# Design review: a minibinder for a Pseudomonadaceae HNH domain-containing protein

Target sequence: MKRISRPDYAPEYAYGVCISAIVDEEERNRMMAAIGDVRDTAVDFIERAIAGSTFELPPLIAGRGEDPIVVADIRKSELVKLYEYYMVQRPLGRKIYDSILLAAEDNCPTCGGIGRPRSLDHYLPKANYPKLSVLPHNLIPACRDCNTDKGNPLFTQPHEQLIHPYFDQACFFDQAWIIATVTHTQPCAITYEASPPGAWRPVDHQRAVNHFDFFDIAKRYSIKAAEELSVLVDQRRSLMRDLPAESFKAYLHSIGDSSTLFPNHWRKVMYKALALDEWFCNSQL

Starting binder, 85 residues: GEEEVKRLYERIEEALVKYKKEGKLENFYLSEAEEVEDKEIFVVLVVLNRKYMAPFNFPATEEGVEKFLKKLEKAVEENEEAERR

The two are predicted to dock like this:
């Protein structure tokens, strides 16, 4: 998983920008009167995201077709519209949307760069947290597959919290917790699993495993690895056929130890495993 | 031109800074003029107090700024009256 820089916006800024584009004066004034409550909710969310306690935020639960009042006389649908229309489609709000999306630098933070970010995903769903609909700190750049796979989960326990790329603990980003294994078959393959360090708190271990399983990272990583491995094996049999095993191992380490790739990047993890696998390094592939 | 927009920005900022120094508003966020649909627009978010924040957007023109400053003056006066209660 990859950390991205948190948005540099005041908690109420995006809400203010979005409502400033409302043409109807009465509607704008109603939304304006709620900005203090929206700000307080945003501050509470940010504090809990830092603390790993977003599961304690009570969701709005509404039946199909219901449109309950959320704050003052403002309905859920009016708050959700701030995102769907005023942030996504209107010029001033769209500048904020695009700024957030650009911060991912072509690597989906959720799957660790398998996909490229194409849209913003609500960390806490706008349907259940409508006051957070346009909060930049609740909007995560995501690839299509991660956004689709996530859907709208509600967190009711600490371990259910998916990894938050802006605010979560450094261990998820700076320490290796995904490992790969080389299968000694013809053809060989790469499998992946979550294996957090033993020093981690039990809840952090559970969150990493939950995130890994939730987004089907084992399968997604293994598919990319199979494509890469096929090319590498062909190169080993041709261009590198006369390269001594020790030199081949050093080549594999050069990729596995690269500072250009973040710790849990599928390719970094793959090449670390390959470099340490004596069968792979010494075999007549 | 660019010089006129810069002069207008400074006029807006001066008024906002004065009100804040006098304690008549709590805070503000003033953008540089942004091009939106081939027009230059100022965006201002004014925090009058903990319970009332007012967003404004208006053209980066003399008329737009003058209308904003009148609305701002009225909002400050109304907030002061409410706080005396």
């Amino acid at each position: 998983m990859k950390r991205i820089s948190r948005p540099d916006y005041a908690p109420e800024y995006a809400y203010g920008v979005c409502i400033s584009a409302i043409v109807d004066e009465e509607e704008r004034n109603r939304m304006m009167a709620a900005i203090g409550d929206v700000r307080d909710t945003a501050v509470d969310f940010i504090e809990r995201a830092i603390a790993g306690s977003t599961f304690e935020l009570p969701p709005l639960i509404a039946g199909r077709g219901e449109d309950p009042i959320v704050v003052a006389d403002i309905r859920k649908s009016e708050l959700v519209k701030l995102y769907e229309y005023y942030m996504v489609q209107r010029p001033l709000g769209r500048k904020i949307y695009d700024s957030i999306l650009l911060a991912a630098e072509d690597n989906c933070p959720t799957c660790g760069g398998i996909g490229r970010p194409r849209s913003l995903d609500h960390y806490l769903p706008k349907a259940n947290y409508p006051k957070l609909s346009v909060l930049p700190h609740n909007l995560i750049p995501a690839c299509r597959d991660c956004n689709t796979d996530k859907g709208n989960p509600l967190f009711t326990q600490p371990h259910e919290q998916l990894i938050h790329p802006y605010f979560d603990q450094a261990c998820f980003f700076d320490q290796a917790w995904i490992i790969a294994t080389v299968t000694h078959t013809q053809p060989c393959a790469i499998t992946y699993e979550a294996s957090p360090p033993g020093a981690w708190r039990p809840v952090d271990h559970q969150r990493a495993v939950n995130h890994f399983d939730f987004f089907d990272i084992a399968k997604r990583y293994s598919i990319k690895a199979a494509e890469e491995l096929s090319v590498l094996v062909d190169q080993r049999r041709s261009l590198m056929r006369d390269l001594p095993a020790e030199s081949f191992k050093a080549y594999l380490h050069s990729i596995g130890d690269s500072s250009t790739l973040f710790p849990n990047h599928w390719r970094k993890v793959m090449y670390k495993a390959l470099a340490l696998d004596e069968w792979f390094c010494n075999s007549q592939l | 031109g660019e010089e006129e927009v810069k002069r207008l920005y400074e006029r807006i900022e001066e008024a906002l800074v004065k009100y804040k120094k006098e304690g008549k508003l709590e805070n503000f966020y003033l953008s540089e003029a942004e091009e939106v649909e081939d027009k230059e627009i100022f965006v201002v978010l004014v925090v009058l107090n903990r319970k009332y924040m007012a967003p404004f957007n208006f053209p980066a023109t003399e008329e737009g700024v003058e209308k904003f400053l009148k609305k701002l003056e009225k909002a400050v006066e109304e907030n002061e009256e409410a706080e005396r209660r």

The site on this HNH domain-containing protein is mostly helical. The binder's four strands lie across target residues 10–21, 32–39 and 90–95. All structures and outcomes here are computational predictions, untested at the bench.

Every replacement is made in the binder. Each variant is built on and compared with the incumbent, the best design so far.

## The second and fourth strands

The first variant, p.Glu34Arg, changes a residue that rests against target Lys95. It is predicted to bind worse, and the model cannot place it reliably. Putting a positive charge beside the lysine is a plausible cause.

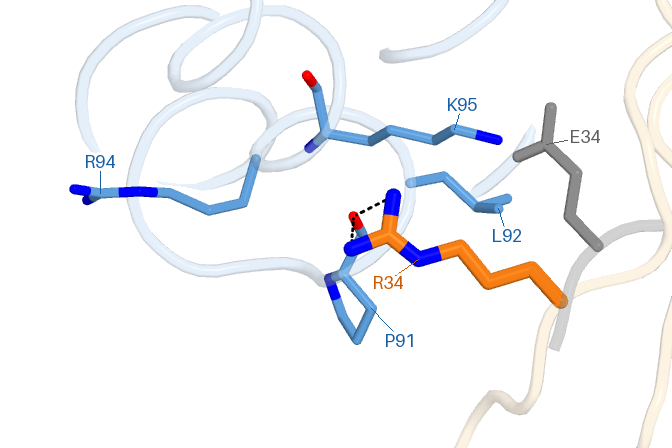
Binder p.Glu34Arg near target Pro91, Leu92, Arg94 and Lys95, with the old side chain gray, the new one orange and target residues blue. The close-ups each come from a single predicted structure, whose polar contacts are dashed; the text goes by what most predictions agree on, which may be fewer bonds.

Next, p.Tyr52Asn is paired with p.Met53Ile. The tyrosine lies against target Met32, and the methionine against target Glu12 and Ile35. Predicted binding is reduced, with no dependable pose. Losing the ring or swapping a flexible chain for a branched one could each spoil the fit.

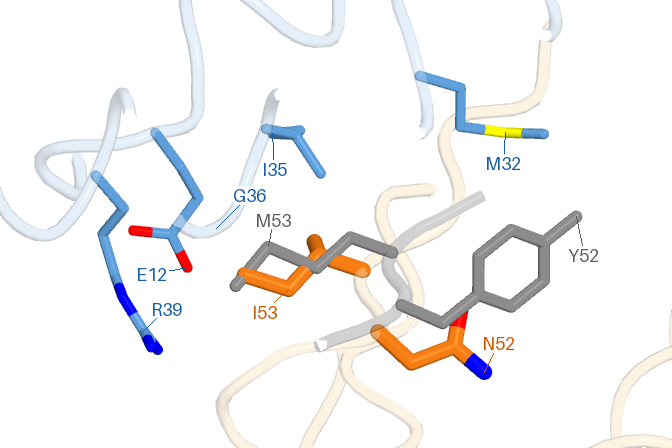
Binder p.Tyr52Asn and p.Met53Ile with target Glu12, Met32, Ile35 and Arg39.

On its own, p.Tyr52Arg also removes the ring that meets target Met32. This replacement is predicted to be neutral. The arginine only grazes target Ile35, so an aromatic side chain seems dispensable here.

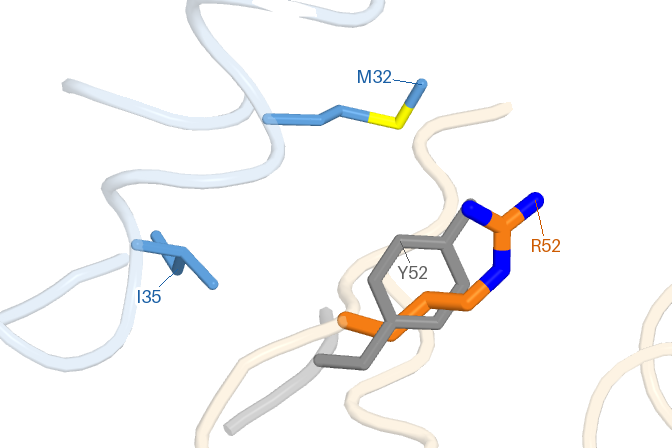
Binder p.Tyr52Arg with target Met32 and Ile35.

Another variant combines p.Lys51Phe and p.Asn57Asp. The loop lysine brushes target Ala33, while the asparagine hydrogen-bonds to the backbone of target Ser20 and touches target Leu92. The pair is predicted to be deleterious, and its placement is uncertain. Aspartate cannot donate a hydrogen bond as asparagine does, though the phenylalanine may be just as responsible.

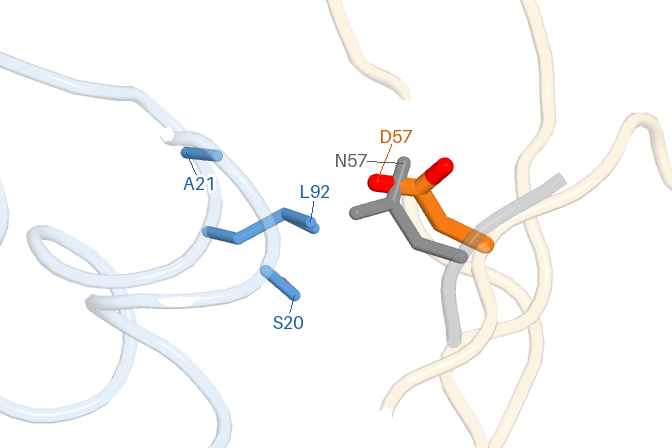
Binder p.Asn57Asp with target Ser20, Ala21 and Leu92.

On the second strand, p.Glu35Lys comes with p.Val36Leu. The glutamate skims target Lys95, and the valine sits against target Pro91 and Leu92. The modelled interface deteriorates, leaving no trustworthy pose. Repulsion between the lysines or crowding by the leucine could account for it.

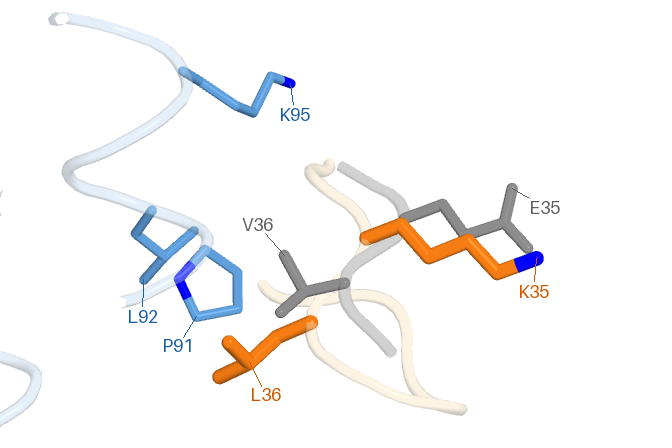
Binder p.Glu35Lys and p.Val36Leu with target Pro91, Leu92 and Lys95.

The replacement p.Met53Glu alters only the side chain contacting target Glu12 and Ile35. This variant is predicted to bind worse and finds no convincing position. A carboxylate is probably ill suited to a spot flanked by an acid and a hydrophobic residue.

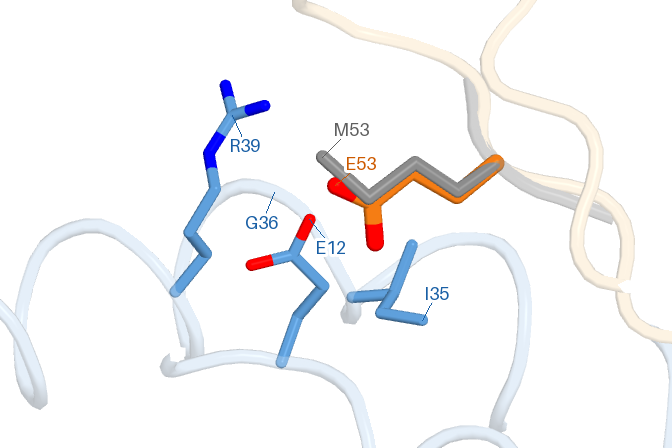
Binder p.Met53Glu, laid onto the earlier design's pose, with target Glu12, Ile35, Gly36 and Arg39.

## The third strand and its neighbours

In the next variant, p.Val36Ser accompanies p.Leu45Thr. The valine covers target Pro91 and Leu92, and the leucine covers target Tyr13 and Gly16. Predicted binding is reduced, and the docking is unreliable. Both new residues are smaller and more polar, so lost hydrophobic contact at either site may be the reason.

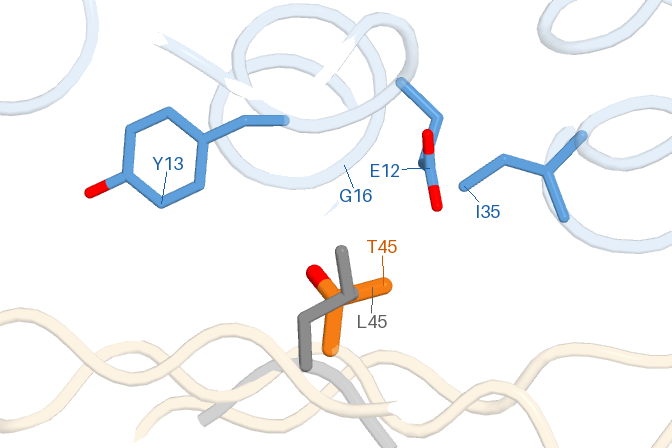
Binder p.Leu45Thr with target Glu12, Tyr13, Gly16 and Ile35.

The pair p.Leu45Ile and p.Val47Leu changes that same leucine over target Tyr13 and Gly16, plus a valine that scarcely reaches target Glu12. The modelled interface improves. Binder Ile45 keeps the old contacts and adds target Val17, while binder Leu47 now presses against target Glu12. The two likely fit the helix more closely, although this variant cannot divide the credit. Both pass into the new incumbent.

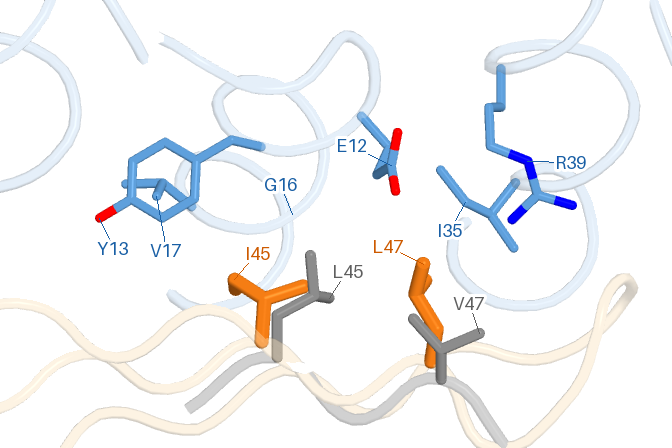
Binder p.Leu45Ile and p.Val47Leu with target Glu12, Tyr13, Gly16, Val17 and Ile35.

On the first strand, p.Leu30Arg replaces a residue with no lasting target contact. It is predicted to be beneficial and is carried forward. The arginine makes no lasting contact either, and binder Arg50 loses a backbone hydrogen bond to target Arg39. The contacts do not explain the gain.

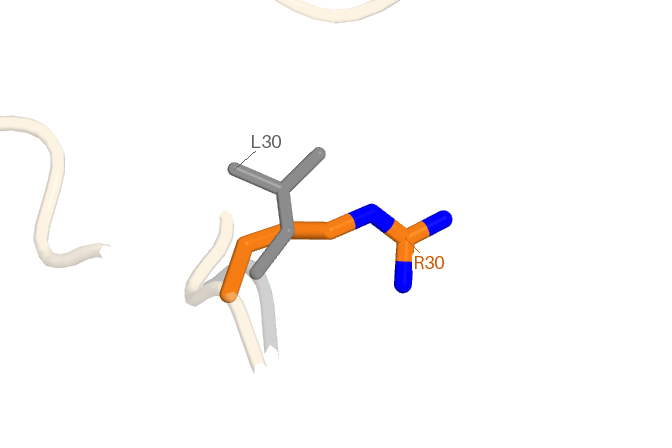
Binder p.Leu30Arg, with no target residue close enough to be drawn.

With p.Ile45Glu, an acid takes the place of the side chain spanning target Tyr13, Gly16 and Val17. The variant is predicted to bind far worse, and no reliable pose emerges. Burying a charge against this uncharged patch is presumably costly.

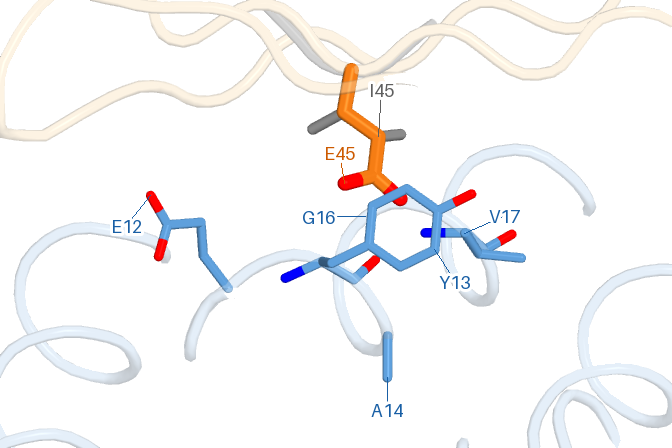
Binder p.Ile45Glu, laid onto the earlier design's pose, with target Glu12, Tyr13, Gly16 and Val17.

The reversion p.Leu47Val shortens the residue lying against target Glu12. Predicted binding is sharply reduced. The valine hardly meets that glutamate, and binder Ile45 loses target Val17, although binder Glu34 picks up target Leu92. Leucine's extra reach therefore appears important, perhaps partly because it helps seat the neighbouring isoleucine.

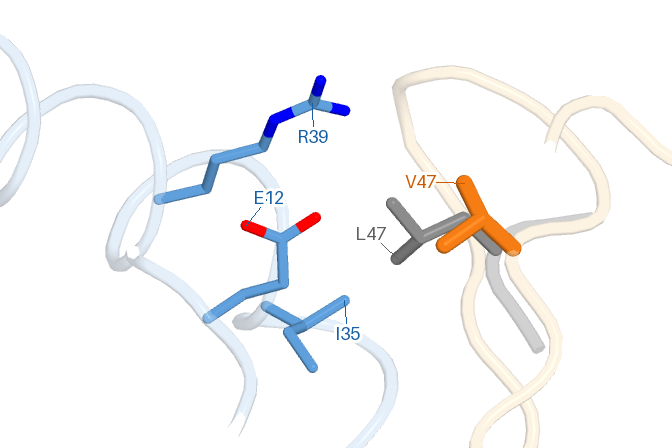
Binder p.Leu47Val with target Glu12, Ile35 and Arg39.

Earlier in the strand, p.Ile41Phe changes a residue that contacts target Leu92 in the incumbent. It is predicted to be strongly deleterious, and the model cannot settle on a placement. The rigid ring may be too bulky, or may disturb the binder's own fold.

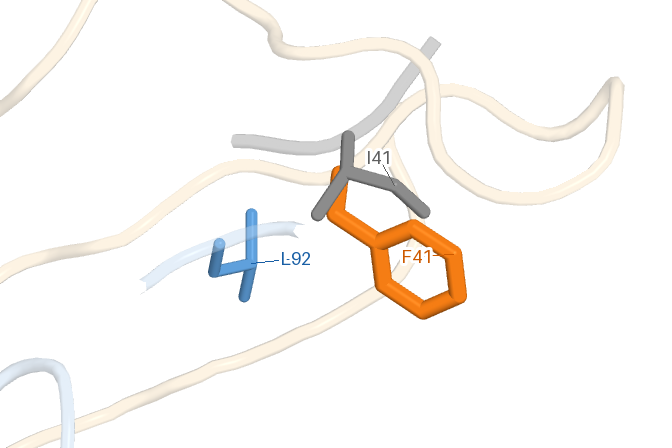
Binder p.Ile41Phe with target Leu92.

## The fourth strand and the loop before it

The replacement p.Pro55Leu removes a proline nestled among target Ile19, Ser20 and Met32. The modelled interface deteriorates greatly, with no credible pose. Leucine is also hydrophobic, which suggests that proline's compact shape or its restraint on the backbone is what counts.

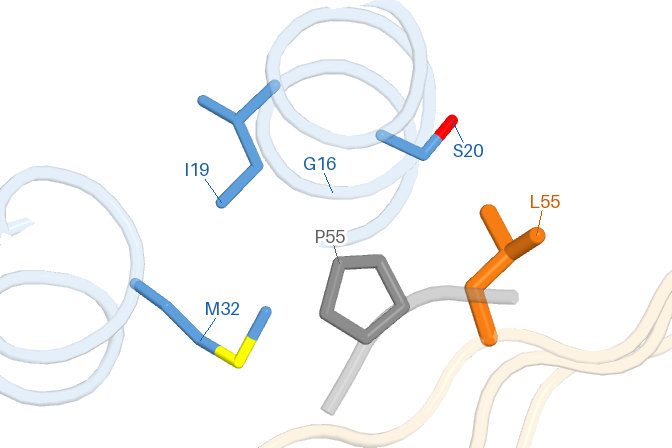
Binder p.Pro55Leu with target Gly16, Ile19, Ser20 and Met32.

In the loop, p.Lys51Asp reverses the charge of a residue that lightly touches target Met32, Ala33, Ile35 and Gly36 in the incumbent. This variant is predicted to bind far better and becomes the incumbent. The aspartate keeps those glancing contacts and adds a faint one with target Arg39. Binder Arg50 regains its backbone hydrogen bond to that arginine, while binder Met53 loses target Ile19. A negative charge probably suits the vicinity of target Arg39 better, though the aspartate forms no salt bridge.

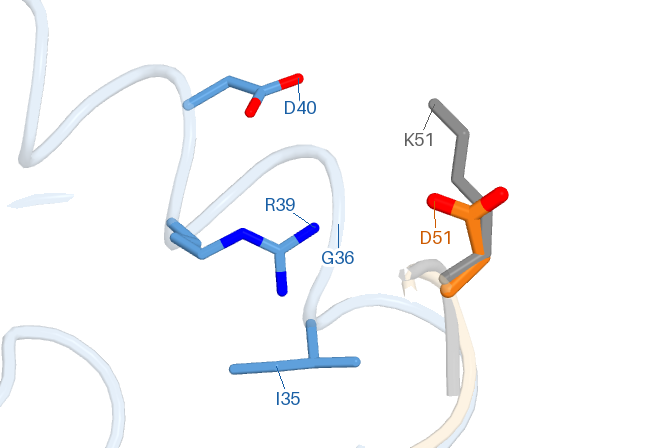
Binder p.Lys51Asp with target Ile35, Gly36, Arg39 and Asp40.

## The assembled interface

Best design overall: GEEEVKRLYERIEEALVKYKKEGKLENFYRSEAEEVEDKEIFVVIVLLNRDYMAPFNFPATEEGVEKFLKKLEKAVEENEEAERR

It carries p.Leu30Arg, p.Leu45Ile, p.Val47Leu and p.Lys51Asp. It is predicted to bind far better than the starting binder, and its interface is modelled with confidence.

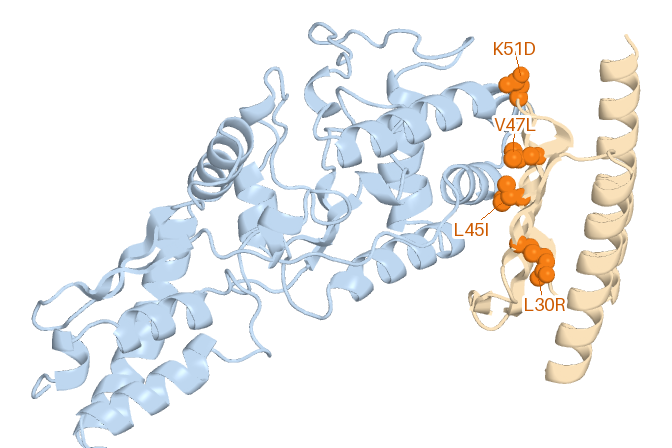
The whole final complex, with the target pale blue, the binder pale orange and side chains that differ from the start as orange spheres.

## What this target wants

The predictions favor close-fitting hydrophobic side chains at the centre. Binder Ile45 covers target Tyr13, Gly16 and Val17, binder Leu47 and Met53 meet target Glu12 and Ile35, and binder Pro55 fits among target Ile19, Ser20 and Met32. Binder Val36, Ile41 and Val43 gather around target Leu92.

At the rim, the predictions favor binder Asp51 near target Arg39 and binder Glu34 near target Lys95. They also favor binder Arg30, for reasons unknown. Binder position 52 tolerates tyrosine or arginine. The final model holds hydrogen bonds from binder Tyr29 to target Glu12 and binder Asn57 to target Ser20, plus a salt bridge from binder Arg50 to target Asp40, none probed in isolation.

In the binder, the predictions argue against glutamate at 45 or 53, arginine at 34, phenylalanine at 41, leucine at 55, and valine at 47 alongside Ile45.